The target is the exocyst complex component Sec3 coiled-coil domain-containing protein from Pentapetalae.

Target sequence: MKYSYVMGIGEAEAFSERLKRELQALEAANVHAILETEPIVEEVLRGLDTAMNCVDDMEEWLGIFNVKLRHMREDLQSIETRNNKLEMQSVNNKSLIEELDKLLERLNIPAEYSAILTGGSFDEASMVKAIEACEWLSGALCGLVVPNLDPIFANMRAVKEKKGELEILKVSFVQRASEFLTNYFASLVDFMLNDKSYFSRV

Starting nanobody, numbered sequentially like the target: QVQLVESGGGLVQAGGSLRLSCAASGSTSDIVNMGWYRQAPGKERELVAAIDIESGSTYYADSVKGRFTISRDNAKNTVYLQMNSLKPEDTAVYYCAALLRGSSSAYWGQGTQVTVSS

Co-folded model of the target and the binder:
């Protein structure tokens, strides 16, 4: 078994000197390792200083970015406000259209009245219906005069056209009625003249 | 359906005359009344003259009585408006209108411009 040293007095001194040289070598290695570590620590410290400067630069950039984000938020709020105004204008326009449609529906002449005003006979039963049709037409035309009609609607083309249509109905009926009454009165006068002539011959 | 075509408009000096024509085409047998309307810029469309097709009875607005004459030809397809002694206030777009038997609305032409210079 060869793990133990056989030592004389001179071998003990050689062994002691060898141990001293190994210890000195380890101490020198430790000093060298410490000396090599200091440049590494200095490089790490420079790297940390550079990293801190980068963080400072990033903080400044984030500040600029926050200002830009705030401006973008203000722009989005402005767009939202304009969009809300446009929606309110659309709702108001729809309400105005609904009111106009209701007005125009009230001004639609019933088919029976139109038939009587444009071509009905003037017998007694038809005259009752003709009076009803004339009352309806008079009311509709009166509702189209400015004091009874909102000035905004008075300038609309659809209202002007409807007023014109109702007025031509009125004129057409008045012309027919005037002619009928003229002929009827003339016939009545002729009958009265002939009746007087007949009785006077007796 | 009925189609109405106006013609005869133009520029005329005050005191002059124009004759407007309105030719009706399509299903004209149901026409019971024809008339002329006018619309000046910024004013309402107003009835100027009308003629009953069956009887020939005429109507005139007070502003044109004695100056304008509405008539029709024997074929009943064309109505005329003779405009005499024209005034600058007669300047307007003139529209022809036709009313059909039983109809709830009238048929309108495209209009013809009449301009009276002073």

All structures and binding effects here are predictions from modelled interfaces, not measurements.

The first candidate changes the nanobody's CDR3 with p.Leu99Glu, p.Gly102Arg and p.Ser104Lys, which together likely disfavor complex formation. Neither the starting design nor this more highly charged version docks convincingly, so contacts cannot explain the difference. The starting design remains the template, the best design so far and the base for each new candidate.

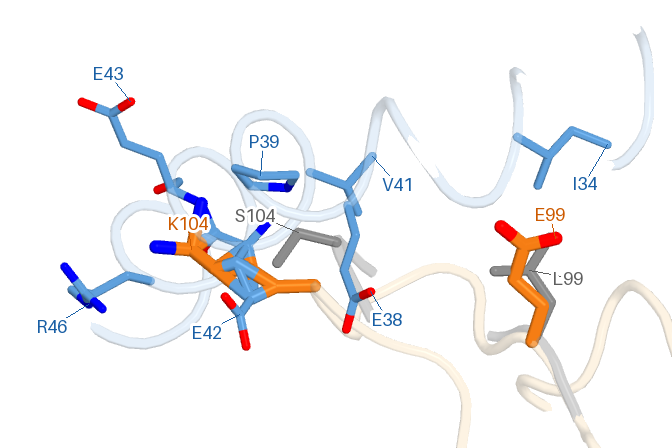
p.Ser104Lys and p.Leu99Glu overlaid near target Glu38, Glu42 and Arg46, with old side chains gray, new ones orange and target residues blue. Dashes in these pictures mark polar contacts in a single prediction; the discussion ignores those that don't recur across predictions.

In CDR2, p.Asp52Asn, p.Ser55Ala and p.Ser57Met have an unfavorable predicted effect on binding. The loop loses a negative charge and its serine hydroxyls, but there is still no reliable pose to interpret. The template stays.

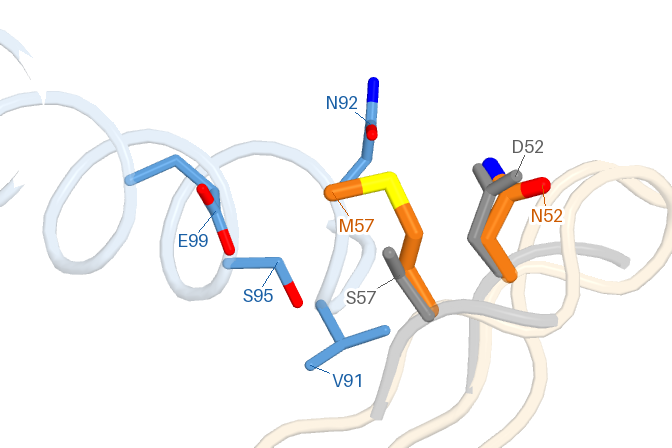
p.Ser57Met and p.Asp52Asn overlaid near target Val91, Asn92 and Ser95.

Pairing p.Ala50His in CDR2 with p.Arg101Leu in CDR3 is expected to weaken binding. Adding a ring to one loop and removing a charge from the other leaves the binding site unresolved, and both mutations are dropped.

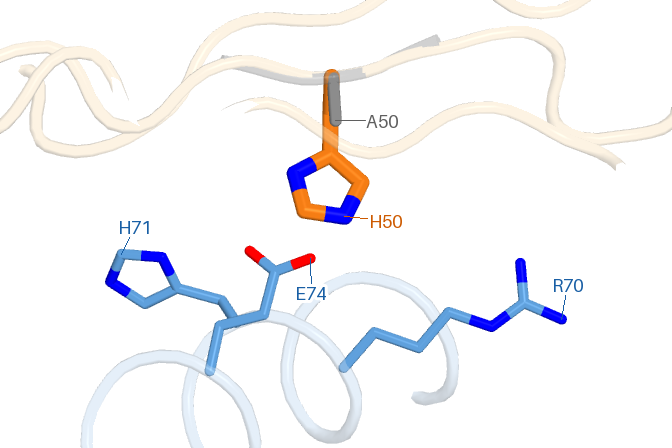
p.Ala50His overlaid near target Arg70, His71 and Glu74.

The combination of p.Ser57Asp in CDR2 with p.Arg101Leu and p.Ser104Phe in CDR3 likely disfavors the complex. A more hydrophobic CDR3 might have found a patch to cover, but no dependable interface appears. The template is unchanged.

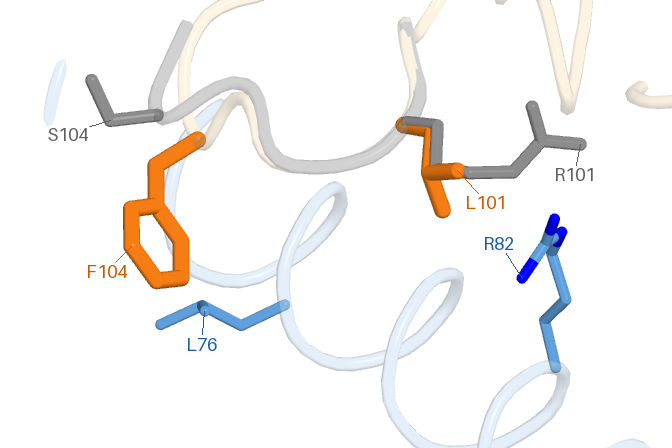
p.Ser104Phe and p.Arg101Leu overlaid near target Leu76 and Arg82.

For p.Asp52Asn in CDR2 with p.Ser104Gly in CDR3, the predicted effect is strongly favorable. The nanobody now settles against target helices around residues 114–118 and 160–179. Its Asn52 grazes target Gln175, while Gly104 lies lightly against target Ser114, Thr118, Glu165 and Leu169.

Those contacts are slight, so the benefit may be indirect. Glycine needs little room and permits backbone turns that serine resists, and asparagine removes a negative charge from a loop near target Glu179. Asn52 did not rescue the earlier CDR2 candidate, but neither mutation is tested alone. Both enter the template.

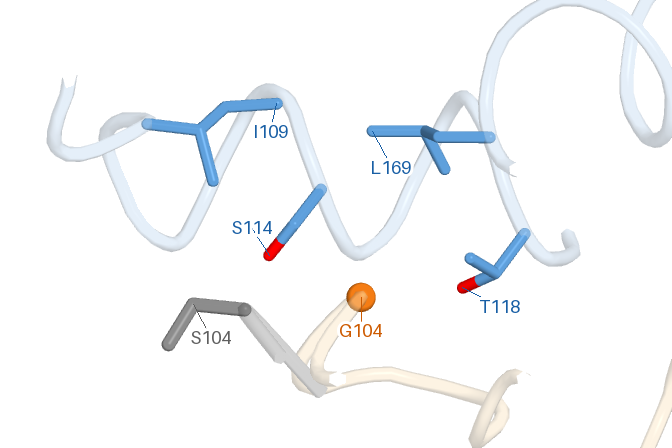
p.Ser104Gly beside target Ile109, Ser114, Thr118 and Leu169.

Next come p.Tyr59Arg in CDR2 and p.Leu99Tyr and p.Gly104Ala in CDR3, predicted to weaken binding sharply. In the template, Tyr59 rests on target Val171 and Leu99 on target Ile168 and Leu169. The candidate has no reliable pose. A charge beside valine, a bulkier group at 99 or a methyl at 104 could each be responsible, and none is kept.

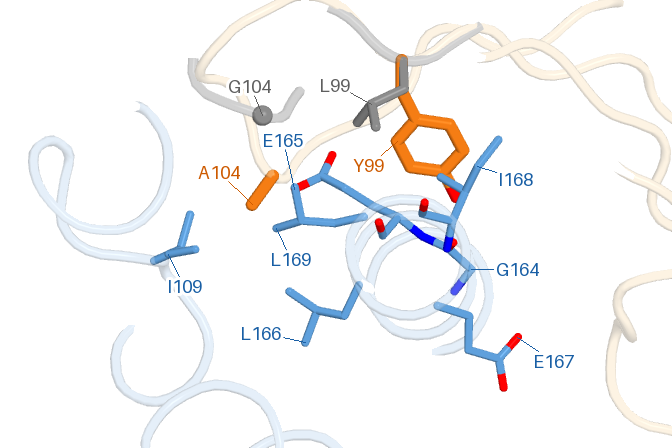
p.Leu99Tyr and p.Gly104Ala overlaid near target Glu165, Ile168 and Leu169.

Together, p.Ser57Pro and p.Thr58Ser in CDR2 and p.Gly102Ser in CDR3 likely disfavor complex formation by a wide margin. The template's Ser57 hydrogen-bonds to target Glu179 and, through its backbone, to Gln175, which Thr58 only brushes. The backbone of Gly102 bonds to target Ser114, Ala115 and Thr118. Proline lacks both a hydroxyl and a backbone NH, and a side chain at 102 may obstruct that close approach. The defined pose disappears, and the template stands.

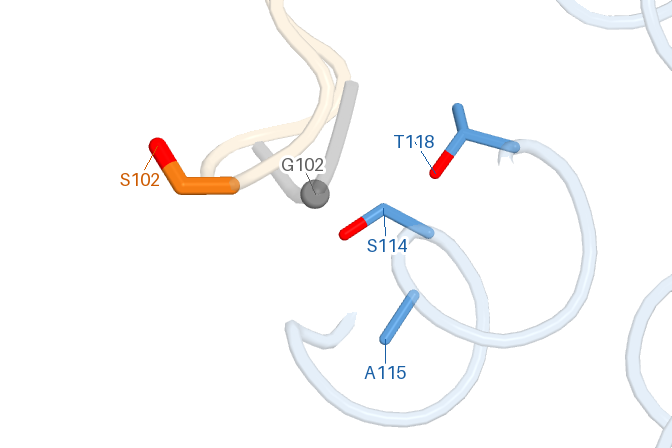
p.Gly102Ser beside target Ser114, Ala115 and Thr118.

The CDR2 set p.Ala50Leu, p.Glu54Asp and p.Ser55Phe comes out as favorable for predicted binding. Where Ala50 hardly reached target Val171 and Gln175, Leu50 packs against Ile168 and Val171 and makes a backbone hydrogen bond to Gln175. Phe55 gives up serine's hydrogen bond to target Glu179 but lies across Gln175, Arg176 and Glu179, whose side chains offer nonpolar stems to a ring. Position 54 has no lasting contact either way.

Elsewhere, the nanobody's Ser57 stops packing against target Gln175, but framework Tyr37 and Trp108 gain packing on target Ile168, and Tyr37 bonds to Glu167. Fuller coverage of this helix plausibly explains the gain, and all three mutations carry forward.

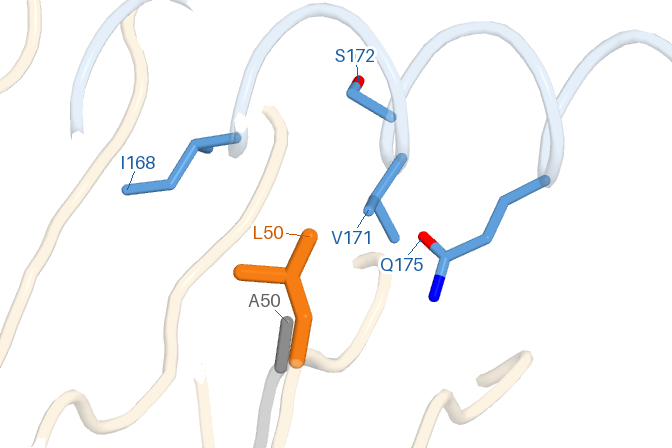
p.Ala50Leu beside target Ile168, Val171, Ser172 and Gln175.

Combining p.Tyr59Gln in CDR2 with p.Leu99Phe in CDR3 is expected to weaken binding greatly. Glutamine removes the ring that covered target Val171. Phenylalanine keeps position 99 hydrophobic, but may fit target Ile168 and Leu169 less well than leucine. The candidate fails to dock convincingly and is set aside.

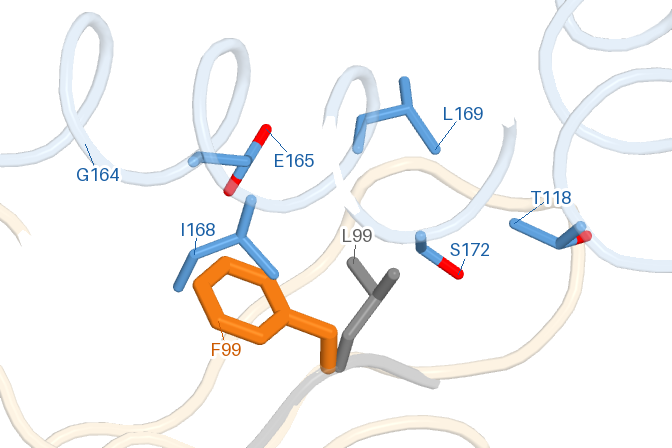
p.Leu99Phe overlaid near target Thr118, Ile168 and Leu169.

With p.Phe55Ser in CDR2 and p.Gly104Ser and p.Ser105Gly in CDR3, complex formation is likely much less favored. Ser55 only skims target Glu179, losing the ring's broad packing. Ser104 brushes target Ile109 and Glu165, and position 105 stays marginal beside Glu165. The backbone bonds from Leu50 to target Gln175 and from Gly102 to target Ala115 also vanish, suggesting that both loops sit less snugly. The template is retained.

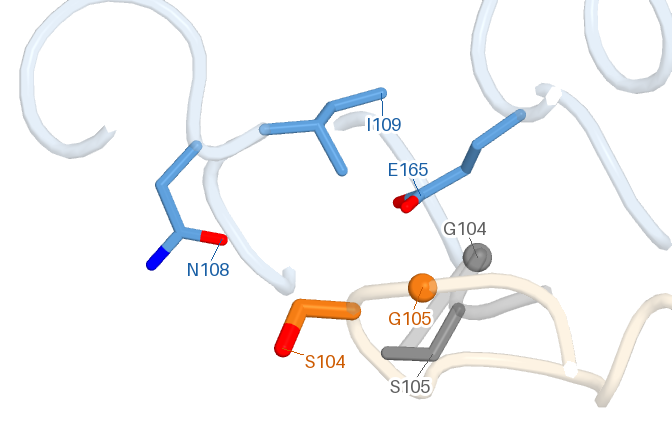
p.Gly104Ser and p.Ser105Gly overlaid near target Asn108, Ile109 and Glu165.

The predicted effect of p.Ser57Thr in CDR2 with p.Ser103Arg and p.Ser105Tyr in CDR3 is strongly unfavorable. Ser57 had a backbone bond to target Gln175, while Ser103 lightly touched target Ile109 and Ser114, and Ser105 grazed Glu165. All three replacements are larger and might crowd the interface, but with no reliable pose the cause stays open. None is adopted.

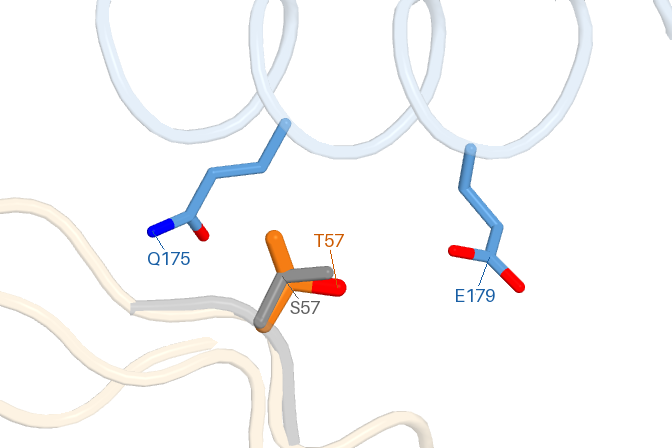
p.Ser57Thr overlaid near target Gln175 and Glu179.

Introducing p.Asn33His in CDR1 with p.Leu99Ile and p.Gly104Thr in CDR3 greatly weakens predicted binding. The template's Asn33 hydrogen-bonds to target Ser172 and Gln175, a geometry that histidine may not reproduce. Isoleucine and threonine both branch next to the backbone, which could disturb CDR3 where it meets target Ile168 and Leu169. The pose becomes uncertain, and the template stays.

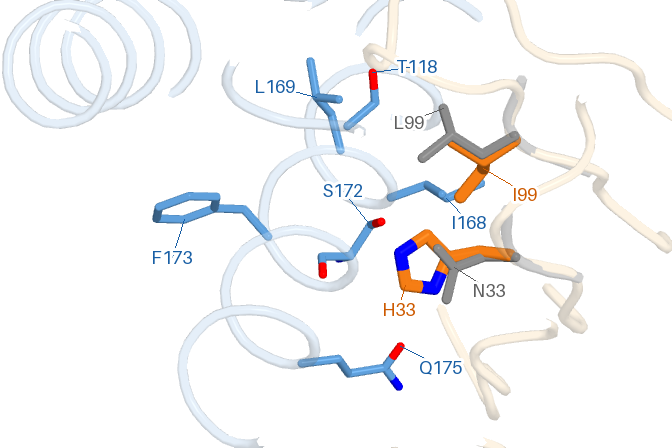
p.Asn33His and p.Leu99Ile overlaid near target Ile168, Leu169, Ser172 and Gln175.

Back in CDR2, p.Leu50Pro, p.Ile51Thr and p.Asn52Ser likely disfavor the complex heavily. Pro50 packs on target Val171 and Gln175 and keeps the backbone bond, but loses leucine's contact with Ile168. Positions 51 and 52 remain peripheral, near target Gln175.

Although Leu99 gains packing on target Thr118, Asn33 loses its bond to target Ser172, and Tyr37 loses its packing and bond with target Gly164. The nanobody seems to shift on the helix, and the mutations are discarded.

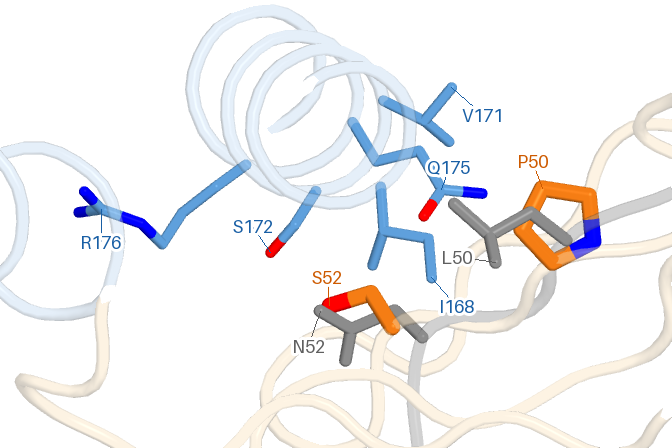
p.Leu50Pro and p.Asn52Ser beside target Ile168, Val171, Gln175 and Arg176.

For p.Phe55Pro in CDR2 with p.Gly104Ser and p.Ala106Ile in CDR3, the computed effect on binding is very unfavorable. Of phenylalanine's partners, Pro55 packs only on target Glu179, and Ser104 makes just glancing contacts. Ile106 reaches target Ile168 but gives up alanine's packing and backbone bond with Glu165.

New packing appears from Glu44, Tyr59 and Leu99 onto target Lys160, Gln175 and Thr118, respectively, while Tyr37 loses its hold on target Gly164 and Glu167. The added packing apparently cannot replace the lost anchors, so the template remains.

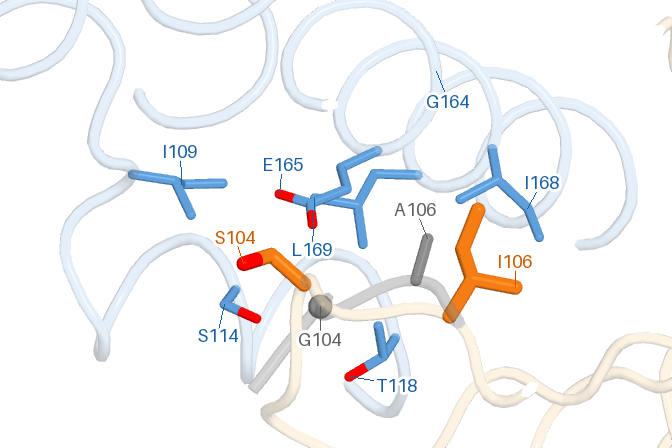
p.Gly104Ser and p.Ala106Ile beside target Ser114, Glu165, Ile168 and Leu169.

A candidate with p.Val32Leu in CDR1 and p.Ala97Pro and p.Ser105His in CDR3 is predicted to improve binding. The longer Leu32 packs against target Thr118, which valine only grazed, and Pro97 similarly firms up a faint contact with target Ile168. His105, like serine, just brushes target Glu165. Modest additions of nonpolar surface may outweigh the loss of Tyr37's bond to the backbone of target Gly164. All three mutations join the template.

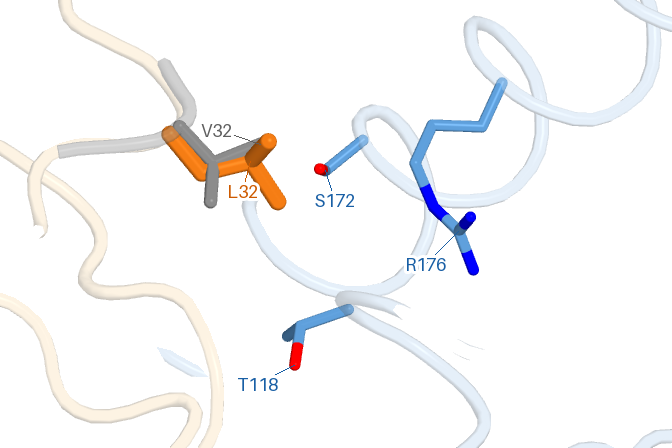
p.Val32Leu beside target Thr118, Ser172 and Arg176.

Taken together, p.Leu32Tyr in CDR1 and p.Leu50Lys and p.Asn52Thr in CDR2 likely make complex formation far less favorable. Lysine brings a charge to the site where leucine covered target Ile168 and Val171, and tyrosine may be too large beside target Thr118. Asn52 had only light contact with target Gln175 and Arg176. No dependable pose survives, and the template is kept.

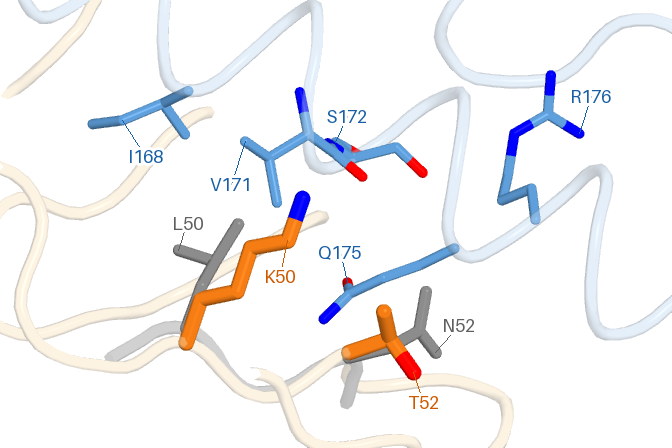
p.Leu50Lys and p.Asn52Thr overlaid near target Ile168, Val171 and Gln175.

The prediction for p.Tyr59Thr in CDR2 with p.Pro97Tyr and p.Gly102Tyr in CDR3 is strongly unfavorable. Threonine shortens the side chain that met target Val171. Large rings replace the compact proline against target Ile168 and the glycine whose backbone bonded to target Ser114, Ala115 and Thr118. Crowding could explain why the docking becomes unreliable. The template holds.

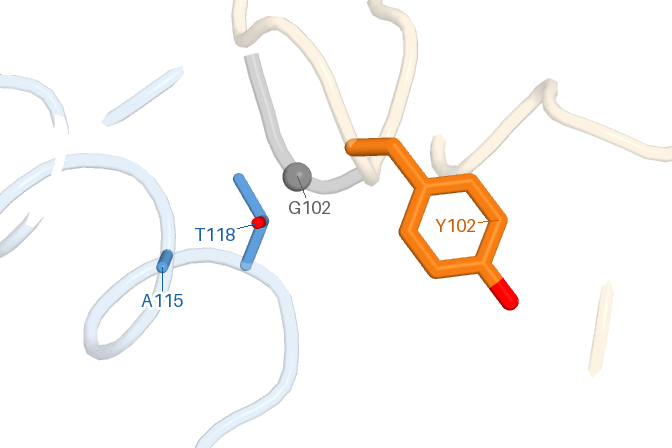
p.Gly102Tyr overlaid near target Ala115 and Thr118.

The set of p.Leu32Ser in CDR1 with p.Leu99Gly and p.Ser103Leu in CDR3 is expected to weaken binding severely. It strips away the leucines covering target Thr118, Ile168 and Leu169, and adds bulk where the template's Ser103 backbone bonds to target Ser114. The candidate has no convincing pose and is not kept.

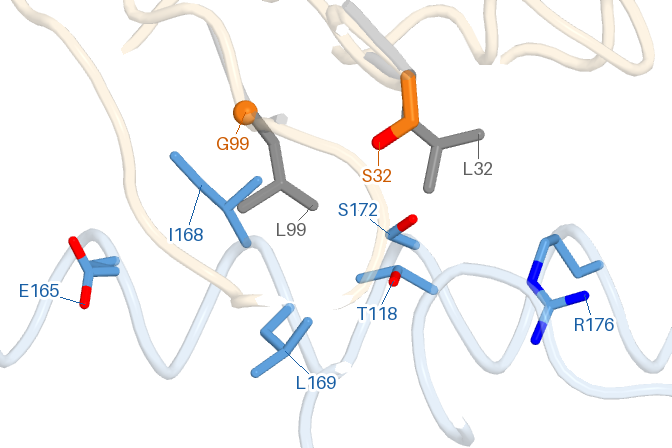
p.Leu99Gly and p.Leu32Ser overlaid near target Thr118, Ile168 and Leu169.

The best design overall therefore carries p.Val32Leu, p.Ala50Leu, p.Asp52Asn, p.Glu54Asp, p.Ser55Phe, p.Ala97Pro, p.Ser104Gly and p.Ser105His. Its predicted binding is far better than the starting design's, though the modelled interface is only moderately certain.

Final sequence: QVQLVESGGGLVQAGGSLRLSCAASGSTSDILNMGWYRQAPGKERELVALINIDFGSTYYADSVKGRFTISRDNAKNTVYLQMNSLKPEDTAVYYCPALLRGSGHAYWGQGTQVTVSS

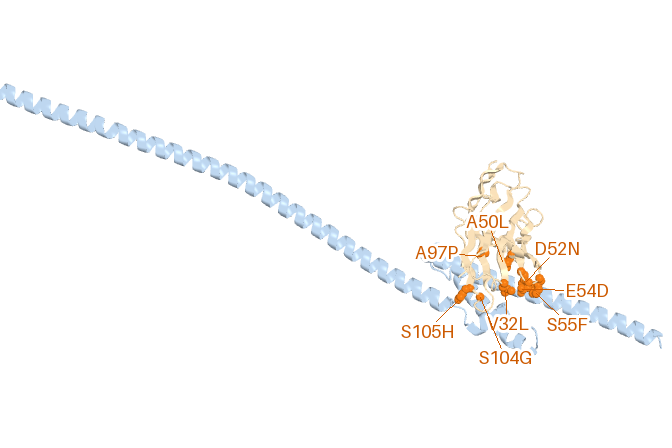
The final complex, with the target pale blue, the nanobody pale orange and side chains that differ from the start as orange spheres.

Because mutations always came in groups, the preferences at individual positions are inferences. Above all, the predictions favor well-fitted nonpolar cover for target Ile168, Leu169 and Val171. The nanobody supplies it with Leu50, Pro97, Leu99 and Tyr59, supported by framework Tyr37, Leu47 and Trp108. At the edges, Leu32 suits target Thr118, and Phe55 suits target Arg176 and Glu179.

Polar anchors surround this patch. The nanobody's Asn33 bonds to target Ser172 and Gln175, Ser57 to Gln175 and Glu179, Tyr37 to Glu167, and the Ala106 backbone to Glu165, while Glu44 forms a salt bridge with target Lys163. In CDR3, the predictions favor glycine at 102 and 104 and a small serine at 103, which seem to let the backbone reach target Ser114, Ala115 and Thr118.

They argue against adding bulk to that turn, placing charges against the hydrophobic patch, removing the rings at 55 and 59, or exchanging Leu99, even for another hydrophobic residue.